# Minibinder design against a flavin reductase family protein

The target is a flavin reductase family protein from Chloroflexota.

Target sequence: MMGSKERNMPKETIALAKAHRLLTSGPVTLITAAYNQRVGIMPASWVMPISLKPLLVALSVAPSAFTHELIEKSNEFAINIPTGDLARAVKQAGSISSRDVDKFKVLGLHPIAATKISAPLVEECIGHLECTVVDRYTFGDHTLFIAEIQAAQVETGTFEGVWLVEKEEAKVLHHLGGSTYCVPKGRFDV

Starting binder sequence: GYEYHSDYKDGEITDAAVELVEANVAKIKDPKLRAKALEKLKKAKTNKELTKVLLLAVDIADEEAQ

In silico complex, binder last:
């Protein structure tokens, strides 16, 4: 209960020039998608920037995930950046079948409207990238979606060209594997 | 995507999944209904059964809120 609900800070749109930096450090994400009144949320670690002009990201998703179906049909998804206080919700999001379950409700997360796409954003996350799929490929047992970032938002006070990870409210969550996570201790310049 | 990995297998129940269902069962106000939902949770052997208990708990709590 503590943390995310007590941190009710506004969102601000940021310029796309540095939007890829929401992902550069390699945090785990919550992927949201919607199609035909159905909504999916799934955790994803396998997401990365791949181009600056055009501004592209890649997202690797197993075809068995409900969210994969929604992305396939809508050609849209959002990338939501959680902080350390959401680690349990991120783990729980990946631990249940989502086809008939409203994950926002059961996880205590709140959807908010995106600005350029139909998929909802996760209010409790500190960063959001709104994406439209431009291509896809199958490699082994995953689909690699290639998407253009259409808009980016951050929670006020958490991002200034990079995540301000000294602040507790900006400690982006990293998945190390299995049930193991970490957050950055701090940053320094060289 | 995200890994359903070595910690989550078809038919196996994880602590994270049980904890999520327990949290939602705890929102039920009627103590008799809450106790019945907890009993169903203890008997659940698959993730499908867990999901059914989760949905039941959410439905009950929603009806109580109306």
């Amino acid at each position: 209960m503590m943390g995310s609900k007590e941190r009710n800070m506004p969102k601000e749109t940021i310029a796309l020039a540095k939007a890829h930096r929401l992902l550069t450090s390699g945090p785990v994400t919550l992927i949201t998608a919607a199609y035909n009144q159905r909504v999916g949320i799934m955790p994803a670690s396998w997401v990365m920037p791949i181009s600056l002009k055009p501004l592209l990201v890649a997202l690797s998703v197993a075809p068995s995930a409900f969210t994969h179906e929604l992305i396939e049909k809508s050609n849209e998804f959002a990338i939501n950046i959680p902080t350390g206080d959401l680690a349990r919700a991120v783990k729980q999001a990946g631990s249940i079948s989502s086809r008939d379950v409203d994950k926002f409700k059961v996880l205590g997360l709140h959807p908010i409207a995106a600005t350029k796409i139909s998929a909802p954003l996760v209010e409790e996350c500190i960063g959001h990238l709104e994406c439209t799929v431009v291509d896809r490929y199958t490699f082994g047992d995953h689909t690699l979606f290639i998407a253009e970032i259409q808009a980016a938002q951050v929670e006020t006070g958490t991002f200034e060209g990079v995540w301000l990870v000294e602040k507790e409210e900006a400690k982006v969550l990293h998945h190390l594997g299995g049930s193991t996570y970490c957050v950055p201790k701090g940053r320094f310049d060289v | 995507g995200y890994e359903y990995h070595s910690d989550y297998k078809d038919g196996e129940i994880t602590d994270a999944a049980v904890e999520l269902v327990e949290a939602n069962v705890a929102k039920i106000k009627d103590p008799k209904l809450r106790a019945k939902a907890l009993e169903k949770l203890k008997k659940a052997k698959t993730n499908k059964e867990l999901t059914k208990v989760l949905l039941l708990a959410v439905d009950i709590a929603d009806e109580e809120a109306q």

All structures and binding outcomes here are computed predictions, not measurements.

Trial 1. The binder mutations p.Tyr2Pro + p.Tyr4Pro + p.Asn47Lys put prolines in the N-terminal loop and a positive charge in helix 3. The starting design has no reliable placement on the target, so the old contacts are unknown. The combination leaves predicted binding about where it was. Placement stays uncertain, and the starting design remains the running best.

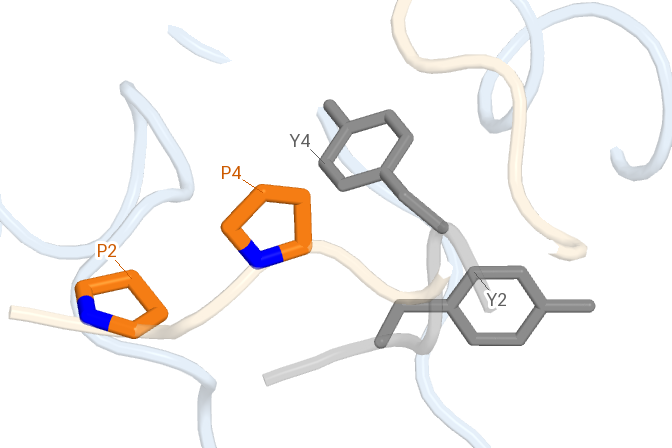
Binder mutations p.Tyr2Pro + p.Tyr4Pro, with old side chains gray and new ones orange; target residues, otherwise blue, are too distant to draw. The close-ups each come from a single predicted structure, whose polar contacts are dashed; some don't hold up in repeat predictions, and the text doesn't count them.

Trial 2. In p.Asp7Ser + p.Leu54Trp, the loop loses an acid and helix 3 gains a bulky ring, at positions with no known partners. In this mutant, predicted binding is diminished. It also lacks a dependable pose, so contacts cannot explain the decline.

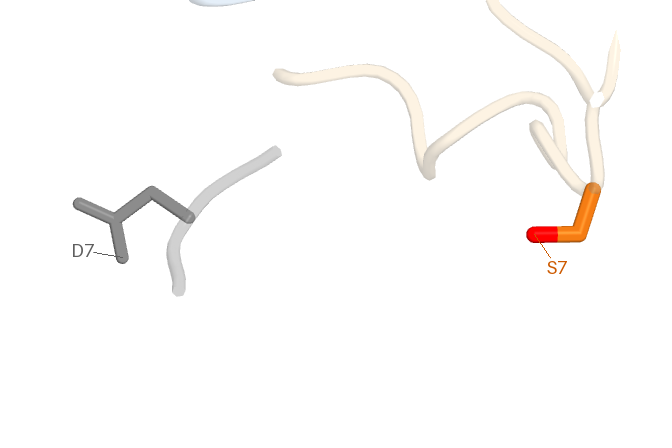
Binder mutation p.Asp7Ser, with no target residue near enough to show.

Trial 3. The pair p.Tyr2Trp + p.Thr51Gln enlarges a loop aromatic and lengthens a polar side chain in helix 3, neither with assignable contacts. Against the running best, the prediction is roughly equivalent. The binder still finds no definite site, and neither mutation is kept.

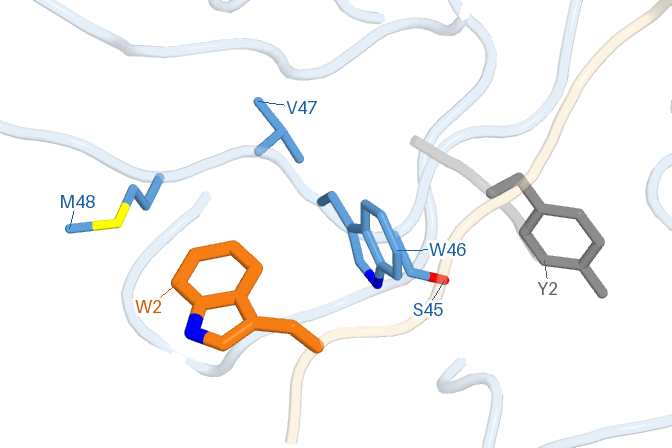
Binder mutation p.Tyr2Trp with target Ser45, Trp46, Val47 and Met48.

Trial 4. With p.Thr14Ser + p.Ala16Asp + p.Glu19Ser, a loop residue shrinks and a negative charge moves earlier in helix 1. The old contacts are again unknown. The set makes little difference to modelled binding. It yields no trustworthy interface to interpret, and the starting design stands.

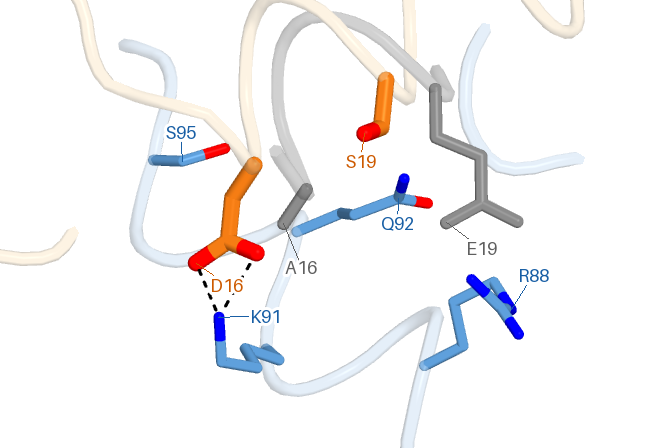
Binder mutations p.Ala16Asp + p.Glu19Ser with target Arg88, Lys91, Gln92 and Ser95.

Trial 5. The mutations p.Tyr2Phe + p.Asp62Leu remove a hydroxyl from the loop and a charge from helix 3, both without established partners. The mutant's computed binding is reduced. Its position remains unresolved, leaving the cause unclear.

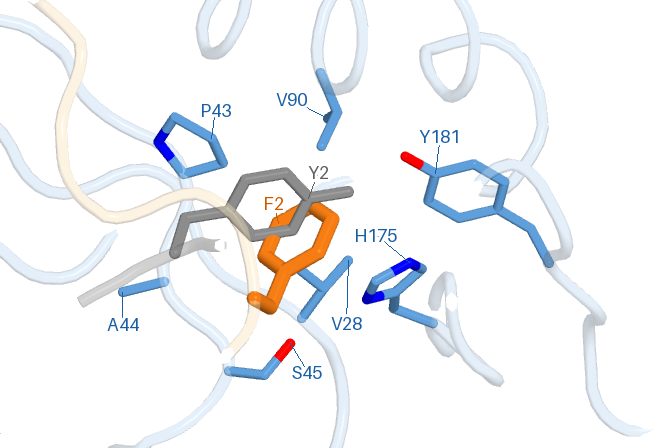
Binder mutation p.Tyr2Phe with target Val28, Pro43, Ala44, His175 and Tyr181.

Trial 6. The set p.Asn47Lys + p.Leu54Val + p.Leu55Lys changes three helix 3 residues that have no defined contacts. Compared with the running best, it is predicted to bind better, and all three mutations are carried forward. A credible pose appears: binder Val54 rests on target Val106, binder Lys55 lies against target Asp100 and Val101, and binder Lys47 grazes target Ser95. A compact hydrophobe facing a valine and a lysine near an acid are plausible matches, although no mutation is isolated. The change at position 47 brought no net gain alongside the prolines of trial 1.

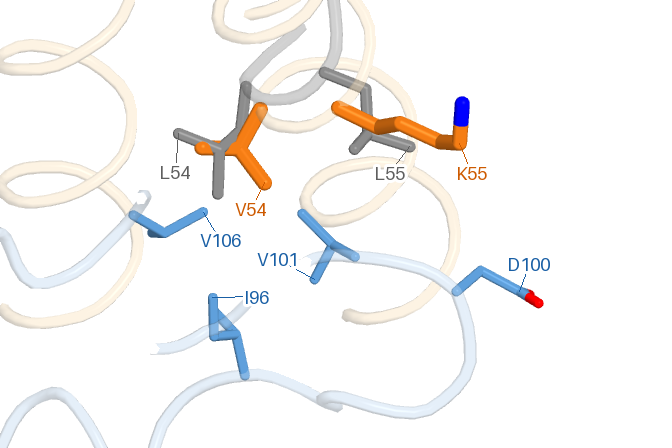
Binder mutations p.Leu54Val + p.Leu55Lys with target Ile96, Asp100, Val101 and Val106.

Trial 7. In p.Val54Met + p.Val58Tyr, larger residues replace the helix 3 valines that touch target Val106 and Lys105, respectively. The pair is worth a look, because it is predicted to impair binding. The binder can no longer be placed with confidence. This helix face may sit too close to the target for extra bulk, and both valines stay.

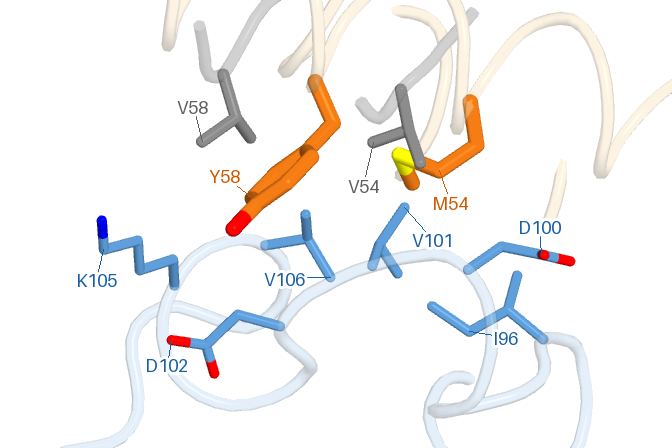
Binder mutations p.Val54Met + p.Val58Tyr with target Ile96, Val101, Lys105 and Val106.

Trial 8. Next comes p.Tyr2Phe + p.Asn24Glu. Binder Tyr2 lies against target Val28, Pro43, Ala44 and His175 and hydrogen-bonds to target Tyr181, while binder Asn24, in helix 1, touches target Val106 and bonds to its backbone. In this mutant, predicted binding is greatly diminished. No reliable pose survives. Phenylalanine lacks the hydroxyl and glutamate lacks the amide donor, so losing either hydrogen bond could be responsible.

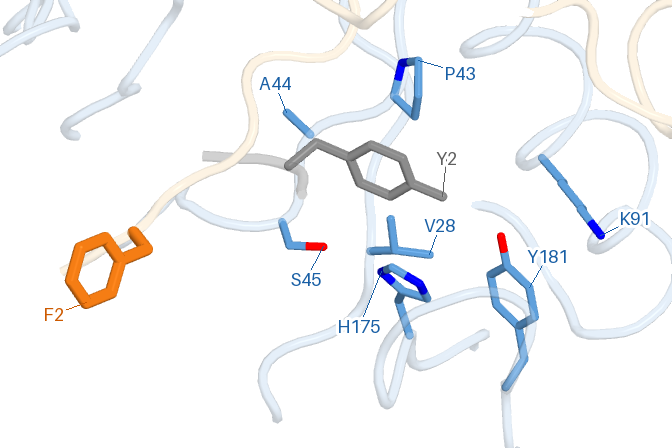
Binder mutation p.Tyr2Phe with target Val28, Pro43, Ala44, His175 and Tyr181.

Trial 9. The pair p.Lys9Glu + p.Ala23Asp puts acids at loop and helix 1 positions that have no consistent target contact. Against the running best, the prediction is better, and both are adopted. Binder Glu9 forms a salt bridge with target Arg99, while binder Asp23 pairs with target Arg88 and hydrogen-bonds to target Gln92. The binder's unchanged Glu19 also engages target Arg88, Lys91 and Gln92. Charge complementarity with this basic surface is the likely benefit.

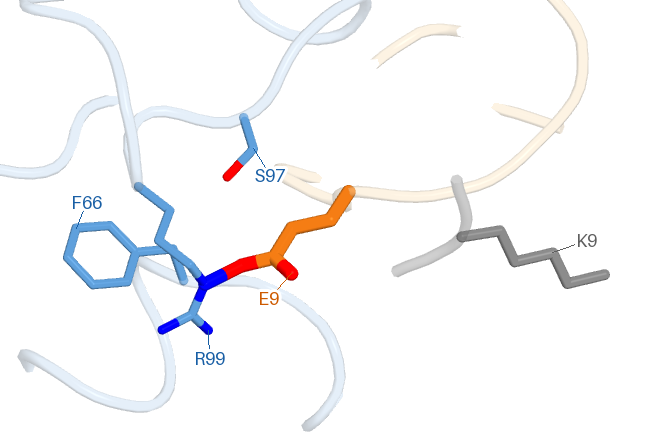
Binder mutation p.Lys9Glu with target Phe66, Ser97 and Arg99.

Trial 10. Both mutations in p.His5Met + p.Asp7Glu fall in the loop. Binder His5 has no regular partner, whereas binder Asp7 hydrogen-bonds to target Thr67 and Ser98 and forms a salt bridge with target Lys103. The pair is of interest because it hardly moves predicted binding. The methionine meets target Pro43, Val90, His175 and Tyr181, and the glutamate keeps the aspartate's partners while adding others. The extra contacts bring no evident benefit, and neither mutation is kept.

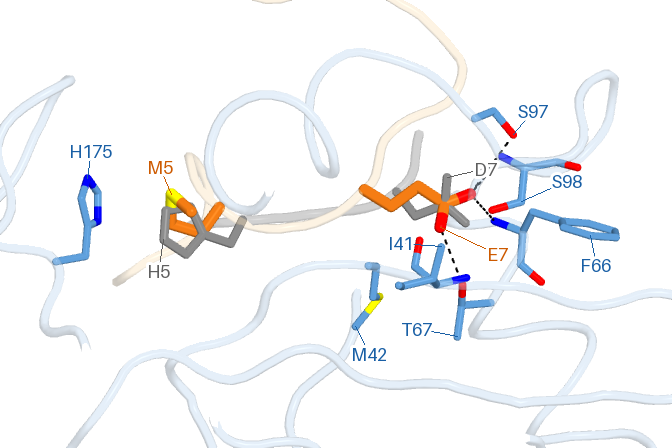
Binder mutations p.His5Met + p.Asp7Glu with target Met42, Phe66, Thr67, Ser97, Ser98 and His175.

Trial 11. With p.Tyr4Gln + p.Leu20Arg, the binder gives up a loop tyrosine without steady contacts and a helix 1 leucine seated on target Gln92, Ile96 and Val106. The mutant's expected binding is sharply reduced. Its placement becomes uncertain. Forcing a charge onto a largely hydrophobic patch is a likely cause, although the loop mutation may contribute.

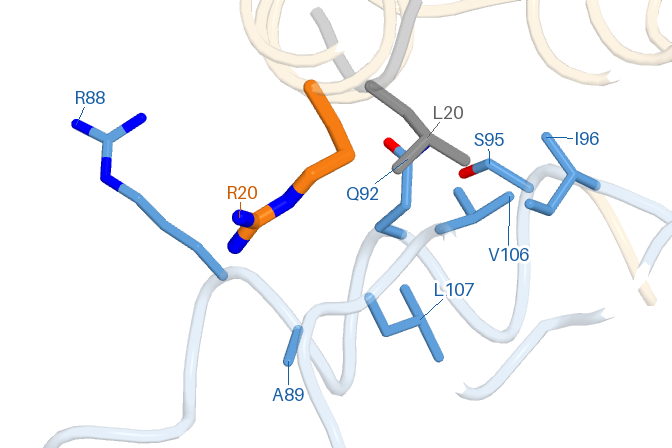
Binder mutation p.Leu20Arg with target Arg88, Gln92, Ile96, Val106 and Leu107.

Trial 12. The mutations p.His5Leu + p.Ala17Ser replace the unengaged loop histidine and a helix 1 alanine that skims target Ser95 and Ile96. Relative to the running best, predicted binding is worse. The leucine reaches target Ser45, and the serine sits against target Ser95. These added contacts do not explain the loss.

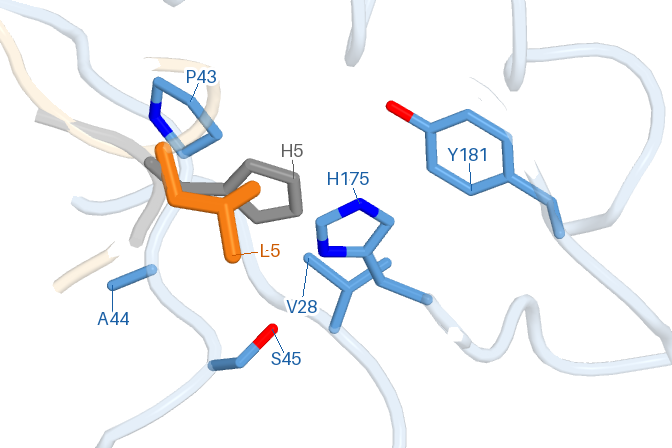
Binder mutation p.His5Leu with target Val28, Pro43, Ala44, Ser45 and His175.

Trial 13. In p.Tyr8Gly + p.Asp62Glu, the loop loses a ring that only brushes target Ser64, Ala65, Ile96 and Ser97, and the helix 3 acid paired with target Lys105 lengthens. The pair deserves attention because it improves modelled binding, giving a new running best. The glycine keeps the light contacts, the glutamate adds packing to its salt bridge, and binder Glu3 now meets target His175 and Gly177. Greater backbone freedom, the acid's longer reach, or both may help.

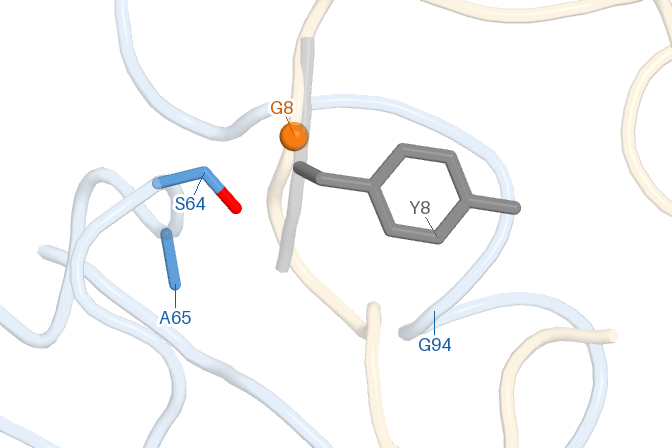
Binder mutation p.Tyr8Gly with target Ser64, Ala65 and Gly94.

Trial 14. The pair p.Glu9Asn + p.Leu20Ile neutralizes the loop acid that bridges to target Arg99 near target Asp100, and reshapes the side chain on target Gln92, Ile96 and Val106. In this mutant, computed binding is much weaker. The asparagine has no lasting contact, and binder Glu3 and Asp7 lose hydrogen bonds. The isoleucine keeps the leucine's partners and adds target Leu107. A loosened loop could explain the drop, as could a poorer fit of the beta-branched side chain.

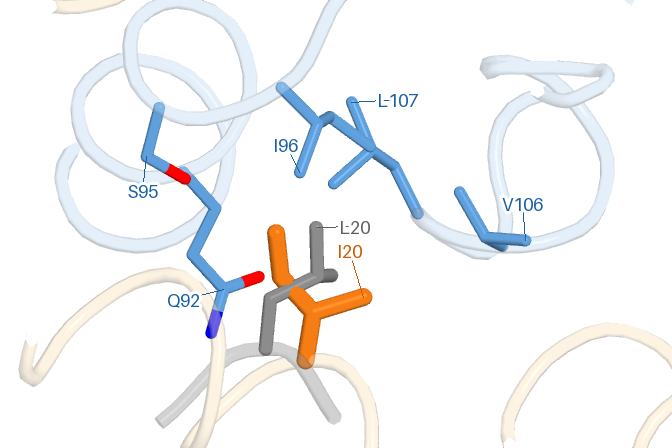
Binder mutation p.Leu20Ile with target Gln92, Ser95, Ile96, Val106 and Leu107.

Trial 15. The loop mutations p.Glu3Asp + p.Asp10Gly shorten an acid that touches target His175 and Gly177 and bonds to the backbone of target Gly178, and remove another with no steady partner. Against the running best, the prediction improves, and both are kept. Binder Asp3 retains only the backbone bond. Binder His5 now meets target Val28, Ala44 and Ser45, while binder Asp7 loses some hydrogen bonds. The loop appears to resettle, perhaps helped by glycine's flexibility.

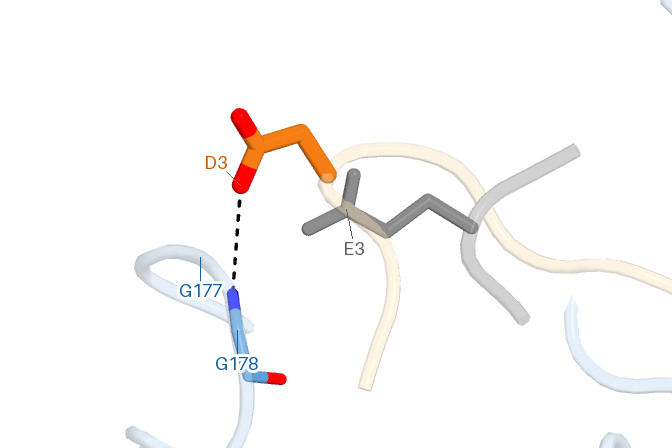
Binder mutation p.Glu3Asp with target Gly177 and Gly178.

Trial 16. With p.Glu9Thr + p.Leu20Gln, neutral polar residues replace the loop glutamate, now hydrogen-bonded to target Ser64 and touching target Ala65, and the leucine on target Gln92, Ile96 and Val106. The pair is worth noting because it severely impairs predicted binding. No dependable pose remains. Lost hydrophobic packing is a reasonable explanation, but it cannot be separated from the loop change.

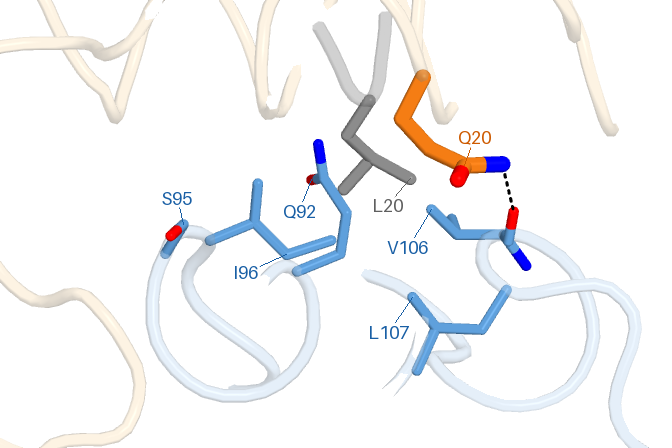
Binder mutation p.Leu20Gln with target Gln92, Ser95, Ile96, Val106 and Leu107.

Trial 17. In p.Glu9Gln + p.Glu62Lys, the acid beside target Ser64 and Ala65 becomes an amide, and the one paired with target Lys105 reverses charge. The mutant's modelled binding is diminished. Binder Gln9 preserves the old contacts, whereas binder Lys62 puts a positive charge next to target Lys105. Repulsion in place of a salt bridge is the likelier cause, though binder His5 also loses its hold on target Val28 and His175.

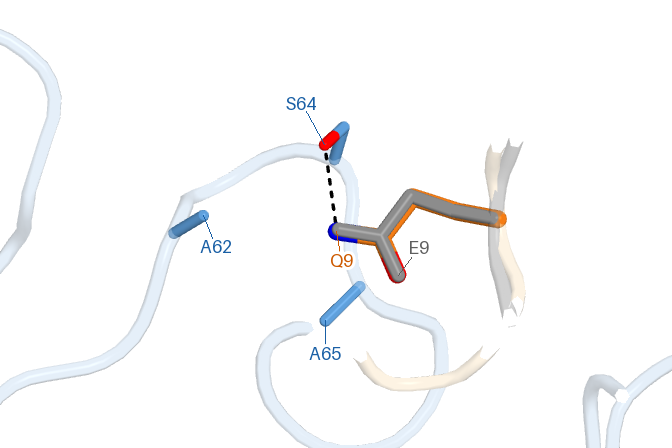
Binder mutation p.Glu9Gln with target Ala62, Ser64 and Ala65.

Trial 18. The pair p.Tyr4Glu + p.Thr51Ile replaces a loop tyrosine now resting on target Trp46 and a helix 3 threonine against target Ile96 and Asp100. Compared with the running best, predicted binding is better, and both are adopted. The glutamate only grazes target His175, Gly177 and Gly178. The isoleucine keeps the threonine's partners, and binder Lys55 gains a hydrogen bond to the backbone of target Asp100. A more hydrophobic neighbour may suit target Ile96, though neither mutation is tested alone.

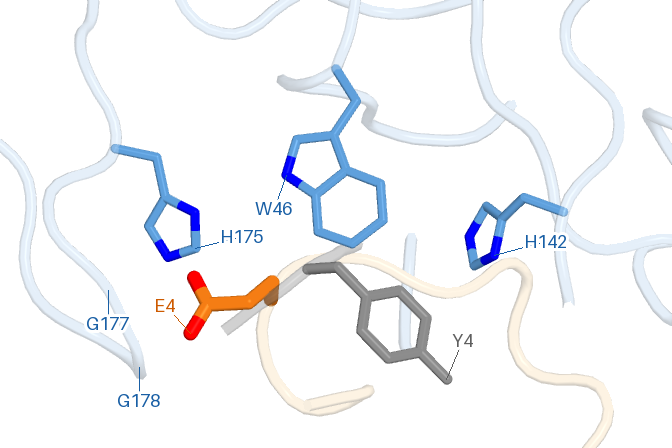
Binder mutation p.Tyr4Glu with target Trp46, His142, His175, Gly177 and Gly178.

The design from trial 18 is the best overall. It carries the mutations of trials 6, 9, 13, 15 and 18, has a confidently modelled interface, and is predicted to bind far better than the start.

Final binder sequence: GYDEHSDGEGGEITDAAVELVEDNVAKIKDPKLRAKALEKLKKAKTKKELIKVVKLAVDIAEEEAQ

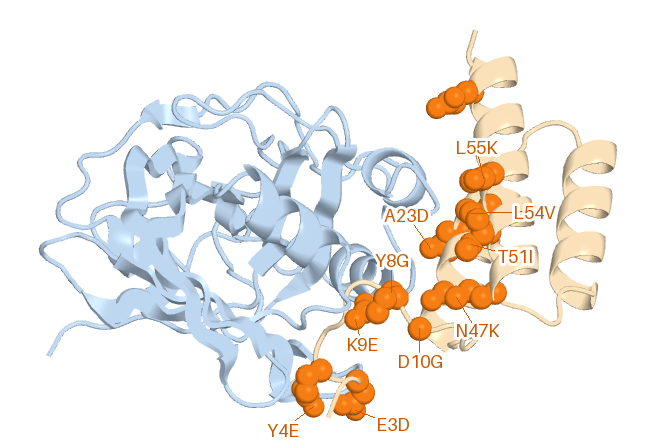
The whole final complex, with the target pale blue, the binder pale orange and side chains that differ from the start as orange spheres.

The predictions favor a binder that covers target Ile96 and Val106 with aliphatic side chains and matches the surrounding charges. Because every trial combines mutations, preferences at single positions are inferences. Binder Leu20, Ile51 and Val54 cover this hydrophobic patch, with binder Val58 against target Lys105 and the amide of binder Asn24 bonding to the backbone of target Val106. Around them, acids are favored at binder positions 19 and 23, facing target Arg88, Lys91 and Gln92, and at 62, facing target Lys105. Binder Lys47 and Lys55 reach the backbone of target Ser95 and Asp100, respectively.

In the binder's loop, the favored arrangement combines polar anchors with glycines at 8 and 10. Binder Asp7 engages target Phe66, Thr67 and Lys103, binder Ser6 and Gly8 bond to the backbone of target Gly94, and binder Glu9 bonds to target Ser64. Binder His5 covers target Val28, Pro43, Ala44 and His175, the patch earlier held by binder Tyr2. These loop contacts shift between designs, so their exact pairings deserve caution.

The predictions argue against replacing binder Leu20, even with isoleucine, enlarging the valines at 54 and 58, removing the acid at 62, or stripping the hydrogen-bonding groups from Tyr2 and Asn24 together. They also give no reason to add contacts for their own sake, since a design can touch more of the target with no gain in predicted binding.